# Reading side-chain replacements in a minibinder for a DUF1858 protein

The target is a DUF1858 domain-containing protein from Bacillota, or possibly one domain of it: MSITITRDMTIGRIREVCPRADEVLSRFFGPGCFSCPNSRLKSIEFGASVHGQDVDEVVEELNRLMQEQ

The starting binder is a helical miniprotein of 92 residues: SRRALRRQLRALARFHHMAQRGASNRELARFIRRHARDLARLARRFGRNLRRLFRRLLRAGDDRKLVQFARELVSSAQEEFPGEMAEAMREQ

The predicted pose of the binder on its target:
């Protein structure tokens, strides 16, 4: 069974459990948004809020990638 | 204003100091609620919807999530206002 990604998970943890996470993260947050060490410590919900993105859409896309594994 | 920014960062720096000294989530969340006006104003400086997220977390009453939000706000303040945040932290 795969891990379900939730809005309170950190970007760093998401990148550990979802091999293709960067495809979604760069689409919603822009390329290179997660190369800064401090970005990886932030929750996906916090990051989505800073970037004006719908966290439900981001999480849904990430979980779709997890199911494709 | 610059004076307002310094007051807002001092509140956040005090939160960070308390967290570093091992204050509980309950104590930290009480501090956050006591300084909610300054922290909400600071949050607005960092993102389009960040103040809205903060206010939602305040209404939910979840101490752990409030504390996590404030820790993430410390990280953002260190990135955006490094000199001012460093000064505020030295004052603690």
């Amino acid at each position: 069974m795969s891990i379900t990604i939730t809005r309170d998970m950190t970007i760093g943890r998401i990148r550990e459990v979802c091999p293709r996470a960067d495809e979604v993260l760069s689409r919603f947050f822009g390329p290179g948004c997660f190369s800064c060490p401090n970005s990886r410590l932030k929750s996906i919900e916090f990051g989505a809020s800073v970037h004006g993105q719908d966290v439900d859409e981001v999480v849904e896309e990430l979980n779709r990638l997890m199911q494709e594994q | 204003s610059r004076r307002a920014l310094r007051r807002q960062l001092r509140a956040l720096a005090r939160f960070h100091h308390m967290a570093q000294r091992g204050a509980s989530n309950r104590e930290l969340a009480r501090f956050i609620r006591r300084h909610a006006r300054d922290l909400a104003r600071l949050a607005r400086r960092f993102g389009r919807n960040l103040r809205r997220l903060f206010r939602r977390l305040l209404r939910a009453g979840d101490d752990r999530k409030l504390v996590q939000f404030a820790r993430e706000l410390v990280s953002s303040a260190q990135e955006e206002f490094p000199g001012e945040m460093a000064e505020a932290m030295r004052e603690q």

The site centres on a target helix carrying Glu45, Phe46, Ser49 and Val50, along with nearby Asn38, Lys42 and Ser43. The binder's third helix meets it through Leu50 and Leu53, and its fourth through Phe69, Glu72, Ser76 and Glu79. All structures and binding changes here come from computation, and none has been checked by measurement. Each mutant is compared with the baseline, the best design so far.

## Asn49Glu

Binder Asn49, in the third helix, grazes target Ser49 and Gly52. Would glutamate here be worth keeping? No, predicted binding declines. The mutant has no reliable pose, so contacts cannot explain the loss, though a negative charge may be unwelcome here.

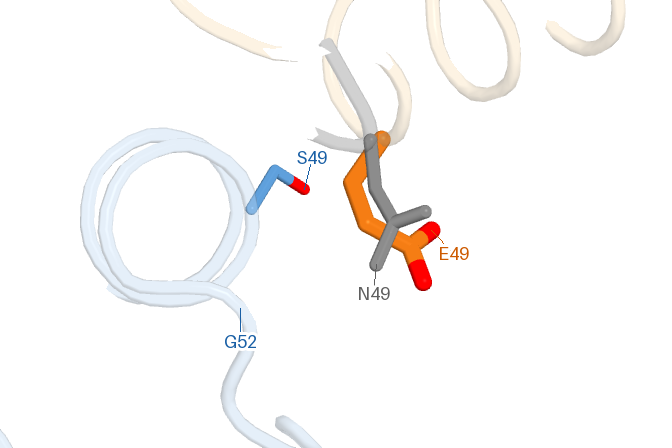
Asn49Glu overlaid on the baseline pose, with the old side chain gray, the new one orange, and target Ser49 and Gly52 blue. These views use one predicted model apiece and draw its polar contacts as dashes; only those that persist from model to model count as bonds in the text.

## Leu73Glu

In the binder's fourth helix, Leu73 just reaches target Phe46. Is binding tighter or looser after Leu73Glu? Looser, by prediction, and the binder's placement becomes uncertain. A carboxylate prefers water and is probably a poor neighbour for the aromatic ring.

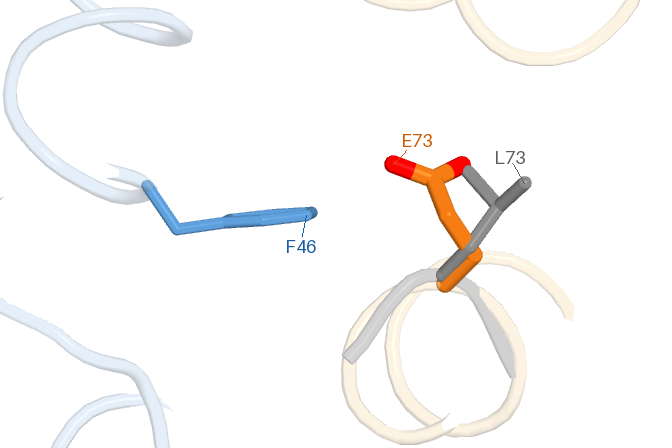
Leu73Glu overlaid on the baseline pose, beside target Phe46.

## Leu53Ile

Binder Leu53 rests against target Glu45. Does binding go down with its isomer, isoleucine? Yes, it is predicted to fall, and no dependable complex emerges. Isoleucine branches closer to the backbone, which may suit this helical position less well.

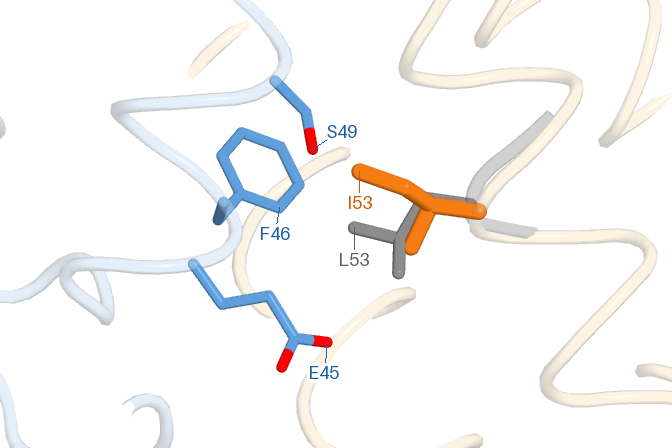
Leu53Ile overlaid on the baseline pose, with target Glu45, Phe46 and Ser49.

## Ser76Arg

Binder Ser76 hydrogen-bonds to target Lys42. Suppose arginine takes its place: what happens to binding? It is expected to weaken. The pose is unresolved, but putting a positive charge next to a lysine plausibly causes repulsion.

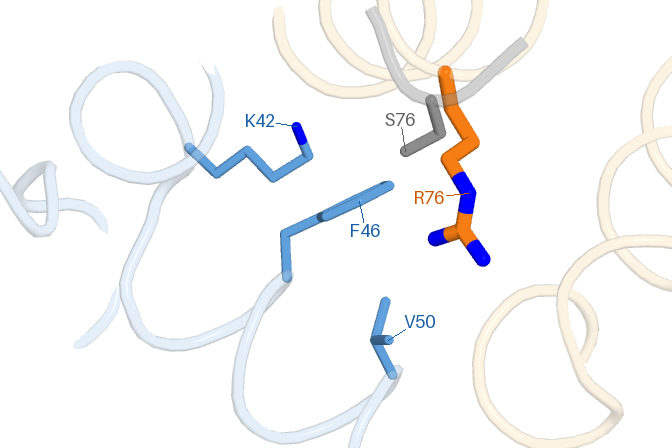
Ser76Arg with target Lys42, Phe46 and Val50.

## Leu50Tyr

Binder Leu50 nestles among target Phe46, Ser49 and Val50. Would tyrosine be worth adopting? No, computed binding drops, with no trustworthy pose. A long, rigid ring with a polar tip may not fit the space that leucine fills.

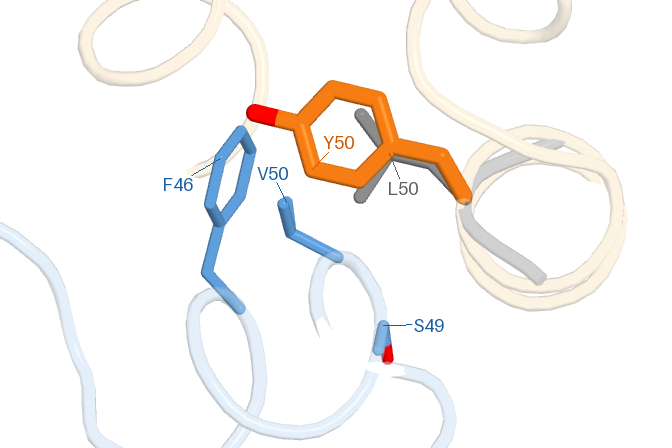
Leu50Tyr overlaid on the baseline pose, with target Phe46, Ser49 and Val50.

## Ser76Phe

Phenylalanine at binder position 76 removes the hydroxyl that bonds to target Lys42. Tighter or looser? Neither, really, in the prediction. The ring lies against target Lys42, Phe46 and Val50, so new packing may offset the lost hydrogen bond. The baseline keeps serine.

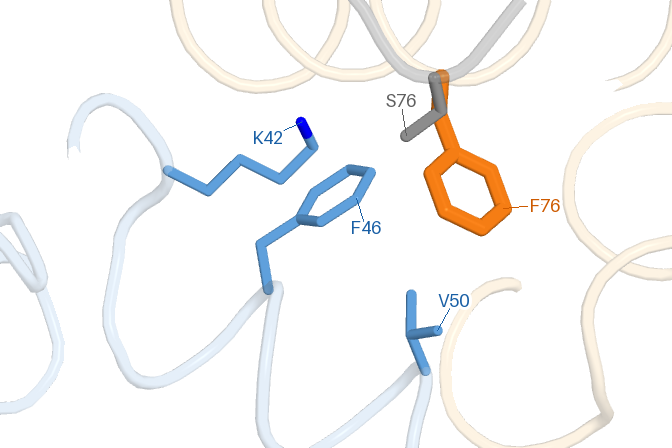
Ser76Phe with target Lys42, Phe46 and Val50.

## Gln20Arg

Gln20, in the binder's first helix, has no lasting contact with the target. Does binding fall when it becomes arginine? No, modelled binding stays level. Arginine finds no steady partner either, probably because it lies away from the site, and it is not kept.

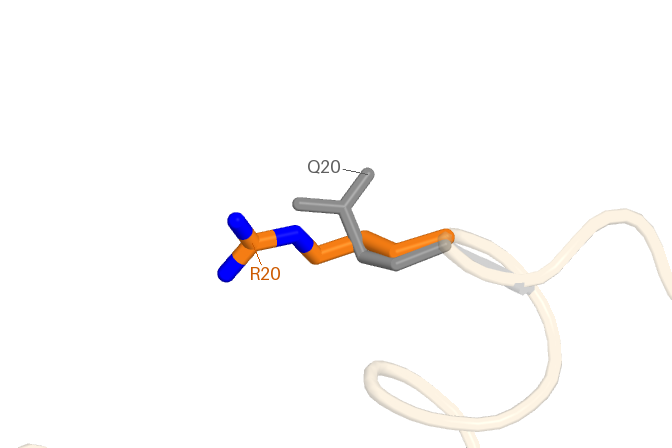
Gln20Arg with the old binder overlaid on the new pose and no target residue near enough to draw.

## Asn49Tyr

Suppose binder Asn49, which brushes target Ser49 and Gly52, becomes tyrosine. What happens to binding? Little change is predicted, and asparagine stays. The mutant's pose is uncertain, so there is no telling what the ring touches.

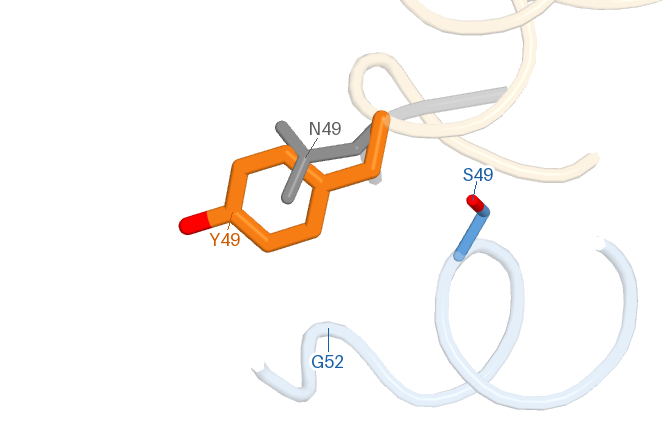
Asn49Tyr with target Ser49 and Gly52.

## Glu79Asn

Binder Glu79 forms a salt bridge with target Lys42 and a hydrogen bond to target Asn38. Would asparagine earn a place here? No, predicted binding weakens, and the binder has no well-defined placement. A shorter, neutral side chain cannot make the salt bridge, which is a likely cause.

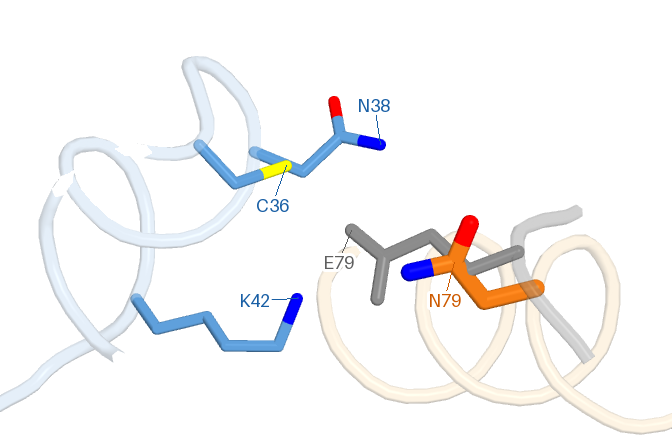
Glu79Asn with target Cys36, Asn38 and Lys42.

## Glu72Gln

Binder Glu72 lies against target Lys42 and Phe46 and hydrogen-bonds to the backbone of target Ser43. Is binding tighter or looser with glutamine? It is predicted to be tighter, and Glu72Gln enters the baseline.

Glutamine makes the same contacts, so these alone do not explain the gain. One reading is that a neutral amide is easier than a carboxylate to withdraw from water beside an aromatic ring.

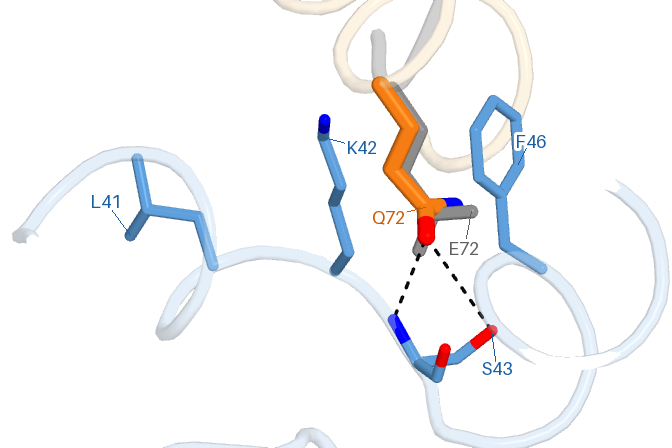
Glu72Gln with target Leu41, Lys42, Ser43 and Phe46.

## Ser76Tyr

With Gln72 in place, binder Ser76 still hydrogen-bonds to target Lys42. Does tyrosine at position 76 lower binding? Yes, computed binding goes down, leaving no reliable pose. Since phenylalanine is tolerated, bulk alone is an unlikely reason. The extra hydroxyl may fit poorly, although the two rings are tested on different baselines.

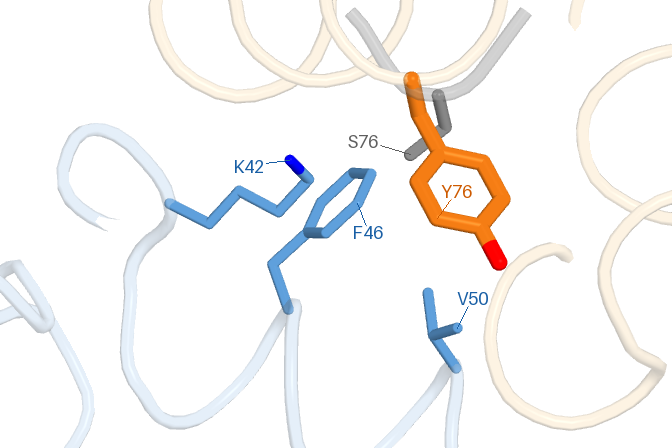
Ser76Tyr with target Lys42, Phe46 and Val50.

## Gly47Ser

Gly47 sits in the loop between the binder's second and third helices, without a steady target contact. Suppose it becomes serine: how does binding respond? It is expected to improve greatly, and Gly47Ser is carried forward.

Ser47 hydrogen-bonds to the backbone of target Ser49, and its neighbours engage too. The binder's own Phe46 now meets target Val50, while binder Asn49 settles against target Gly52 and bonds to its backbone. Replacing flexible glycine probably steadies the loop as well as anchoring it.

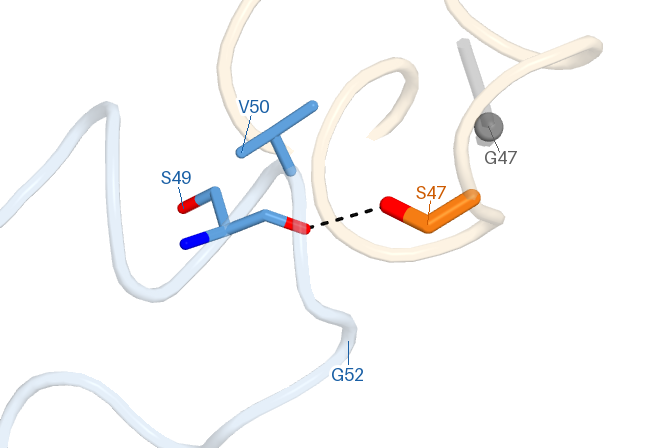
Gly47Ser with target Ser49, Val50 and Gly52.

## Asn49Glu alongside Gly47Ser/Glu72Gln

Binder Asn49 now presses against target Ser49 and Gly52 and hydrogen-bonds to the backbone of target Gly52 and Gln53. Would glutamate be worth keeping in this setting? No, predicted binding declines sharply, with no dependable pose. Charge is again a suspect, since a carboxylate would sit near backbone oxygens and target Asp54.

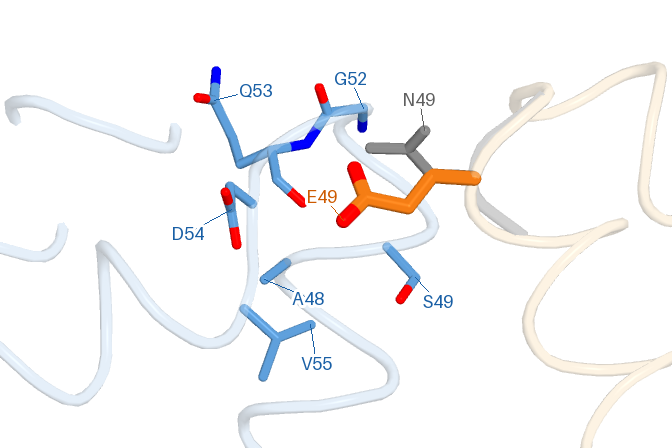
Asn49Glu overlaid on the baseline pose, with target residues including Ser49, Gly52, Gln53 and Asp54.

## Glu79Asp

Binder Glu79 reaches both Asn38 and Lys42 of the target, and aspartate offers the same charge on a shorter chain. Tighter or looser? Looser, according to the prediction. The salt bridge to Lys42 survives but the hydrogen bond to Asn38 goes, suggesting that reach matters as well as charge.

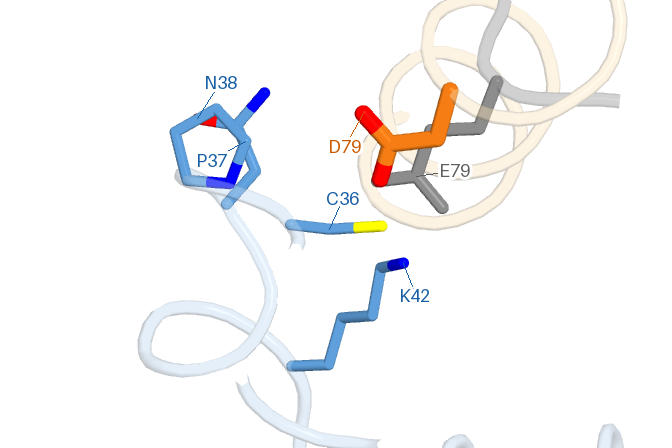
Glu79Asp with target Cys36, Pro37, Asn38 and Lys42.

## Leu73Phe

Binder Leu73 still only skims target Phe46. Does binding go down when this leucine becomes phenylalanine? No, modelled binding goes up instead, and Leu73Phe joins the baseline.

Both the new ring and binder Ser76 now rest against target Phe46. A salt bridge between binder Arg56 and target Glu45 is lost, but fuller coverage of the aromatic ring appears to outweigh it.

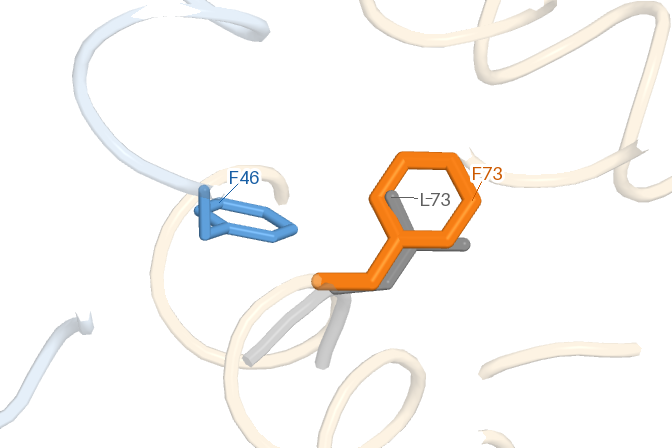
Leu73Phe with target Phe46.

## Ser47Gly

Binder Ser47 hydrogen-bonds to the backbone of target Ser49. Suppose glycine returns now that Phe73 is present: what happens? Binding is expected to weaken greatly, so serine stays.

The serine's hydrogen bond disappears, as do the contacts of binder Phe46 with target Val50 and of binder Asn49 with target Gly52. Binder Arg56 regains its bridge to target Glu45, apparently to little benefit. This reversal supports the idea that Ser47 organizes its neighbours.

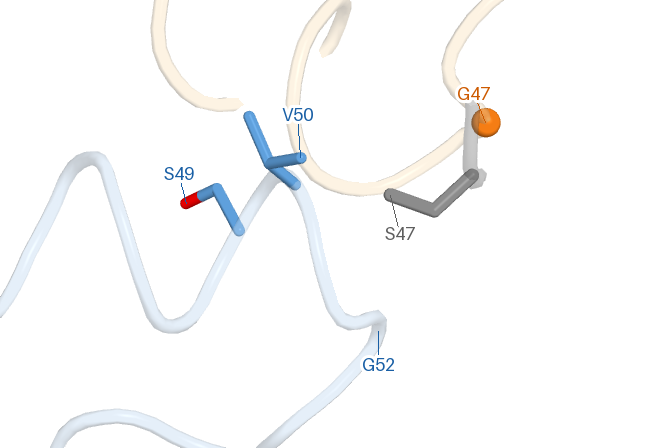
Ser47Gly with target Ser49, Val50 and Gly52.

## Asn49Ile

Binder Asn49 touches target Ser49 and Gly52 and bonds to the target backbone at Gly52 and Gln53. Would isoleucine be worth adopting? Not especially, as predicted binding barely changes.

Isoleucine lies against all three residues without the hydrogen bonds, while binder Leu53 loses touch with target Ser49. Nonpolar packing may stand in for those bonds. Asparagine remains.

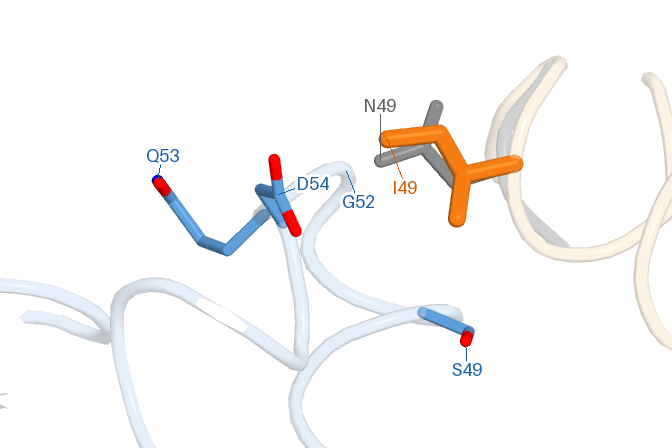
Asn49Ile with target Ser49, Gly52, Gln53 and Asp54.

## Leu53Tyr

In this baseline, binder Leu53 leans on target Glu45 and Ser49. Is binding tighter or looser with tyrosine? Neither, by computation, so leucine is retained.

Tyrosine hydrogen-bonds to target Glu45 and sits against it, Phe46 and Ser49, and binder Arg56 pairs with Glu45 again. The added contacts do not explain the level result, though the cost of taking polar groups out of water might cancel their benefit.

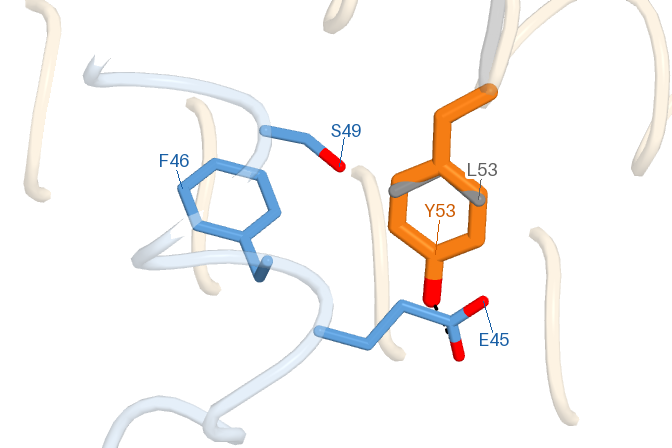
Leu53Tyr with target Glu45, Phe46 and Ser49.

## Asn49His

Histidine at binder position 49 replaces the amide that bonds to the backbone of target Gly52 and Gln53. Does binding go down? No, it is predicted to stay level, and the baseline is unchanged. The ring keeps the packing against target Ser49 and Gly52 without those bonds, again suggesting that they are dispensable.

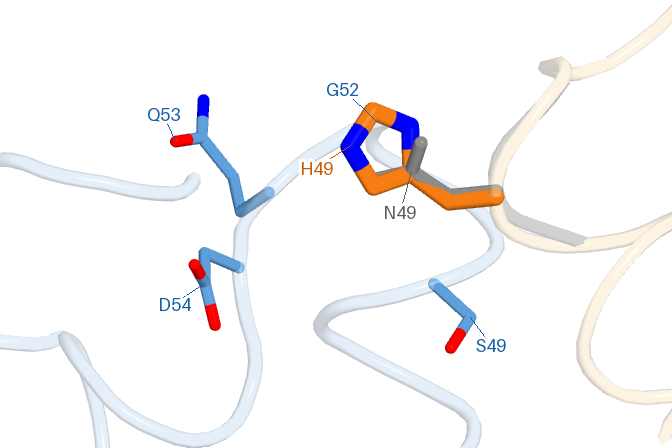
Asn49His with target Ser49, Gly52, Gln53 and Asp54.

## The resulting design and the target's preferences

The best design overall is Gly47Ser/Glu72Gln/Leu73Phe, predicted to bind far better than the start and modelled with a well-defined interface: SRRALRRQLRALARFHHMAQRGASNRELARFIRRHARDLARLARRFSRNLRRLFRRLLRAGDDRKLVQFARQFVSSAQEEFPGEMAEAMREQ

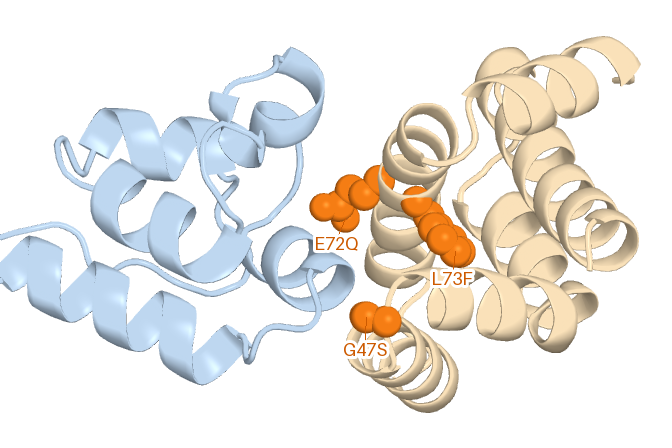
The whole final complex, with the target pale blue, the binder pale orange and the side chains of Gly47Ser/Glu72Gln/Leu73Phe as orange spheres.

The predictions favor an uncharged, largely hydrophobic surround for target Phe46, supplied by binder Leu50, Phe69, Gln72, Phe73 and Ser76. Position 73 does best with an aromatic ring, and position 72 with a neutral amide that still bonds to target Ser43. The largest predicted gain comes from serine at binder position 47, which ties the loop to the backbone of target Ser49. Toward target Lys42, the predictions favor keeping the full length and charge of binder Glu79.

Other binder positions allow some choice: 49 accepts several neutral side chains, 53 takes leucine or tyrosine, and 76 takes serine or phenylalanine. The predictions argue against glycine at 47, glutamate at 49 or 73, tyrosine at 50, isoleucine at 53, arginine or tyrosine at 76, and asparagine or aspartate at 79.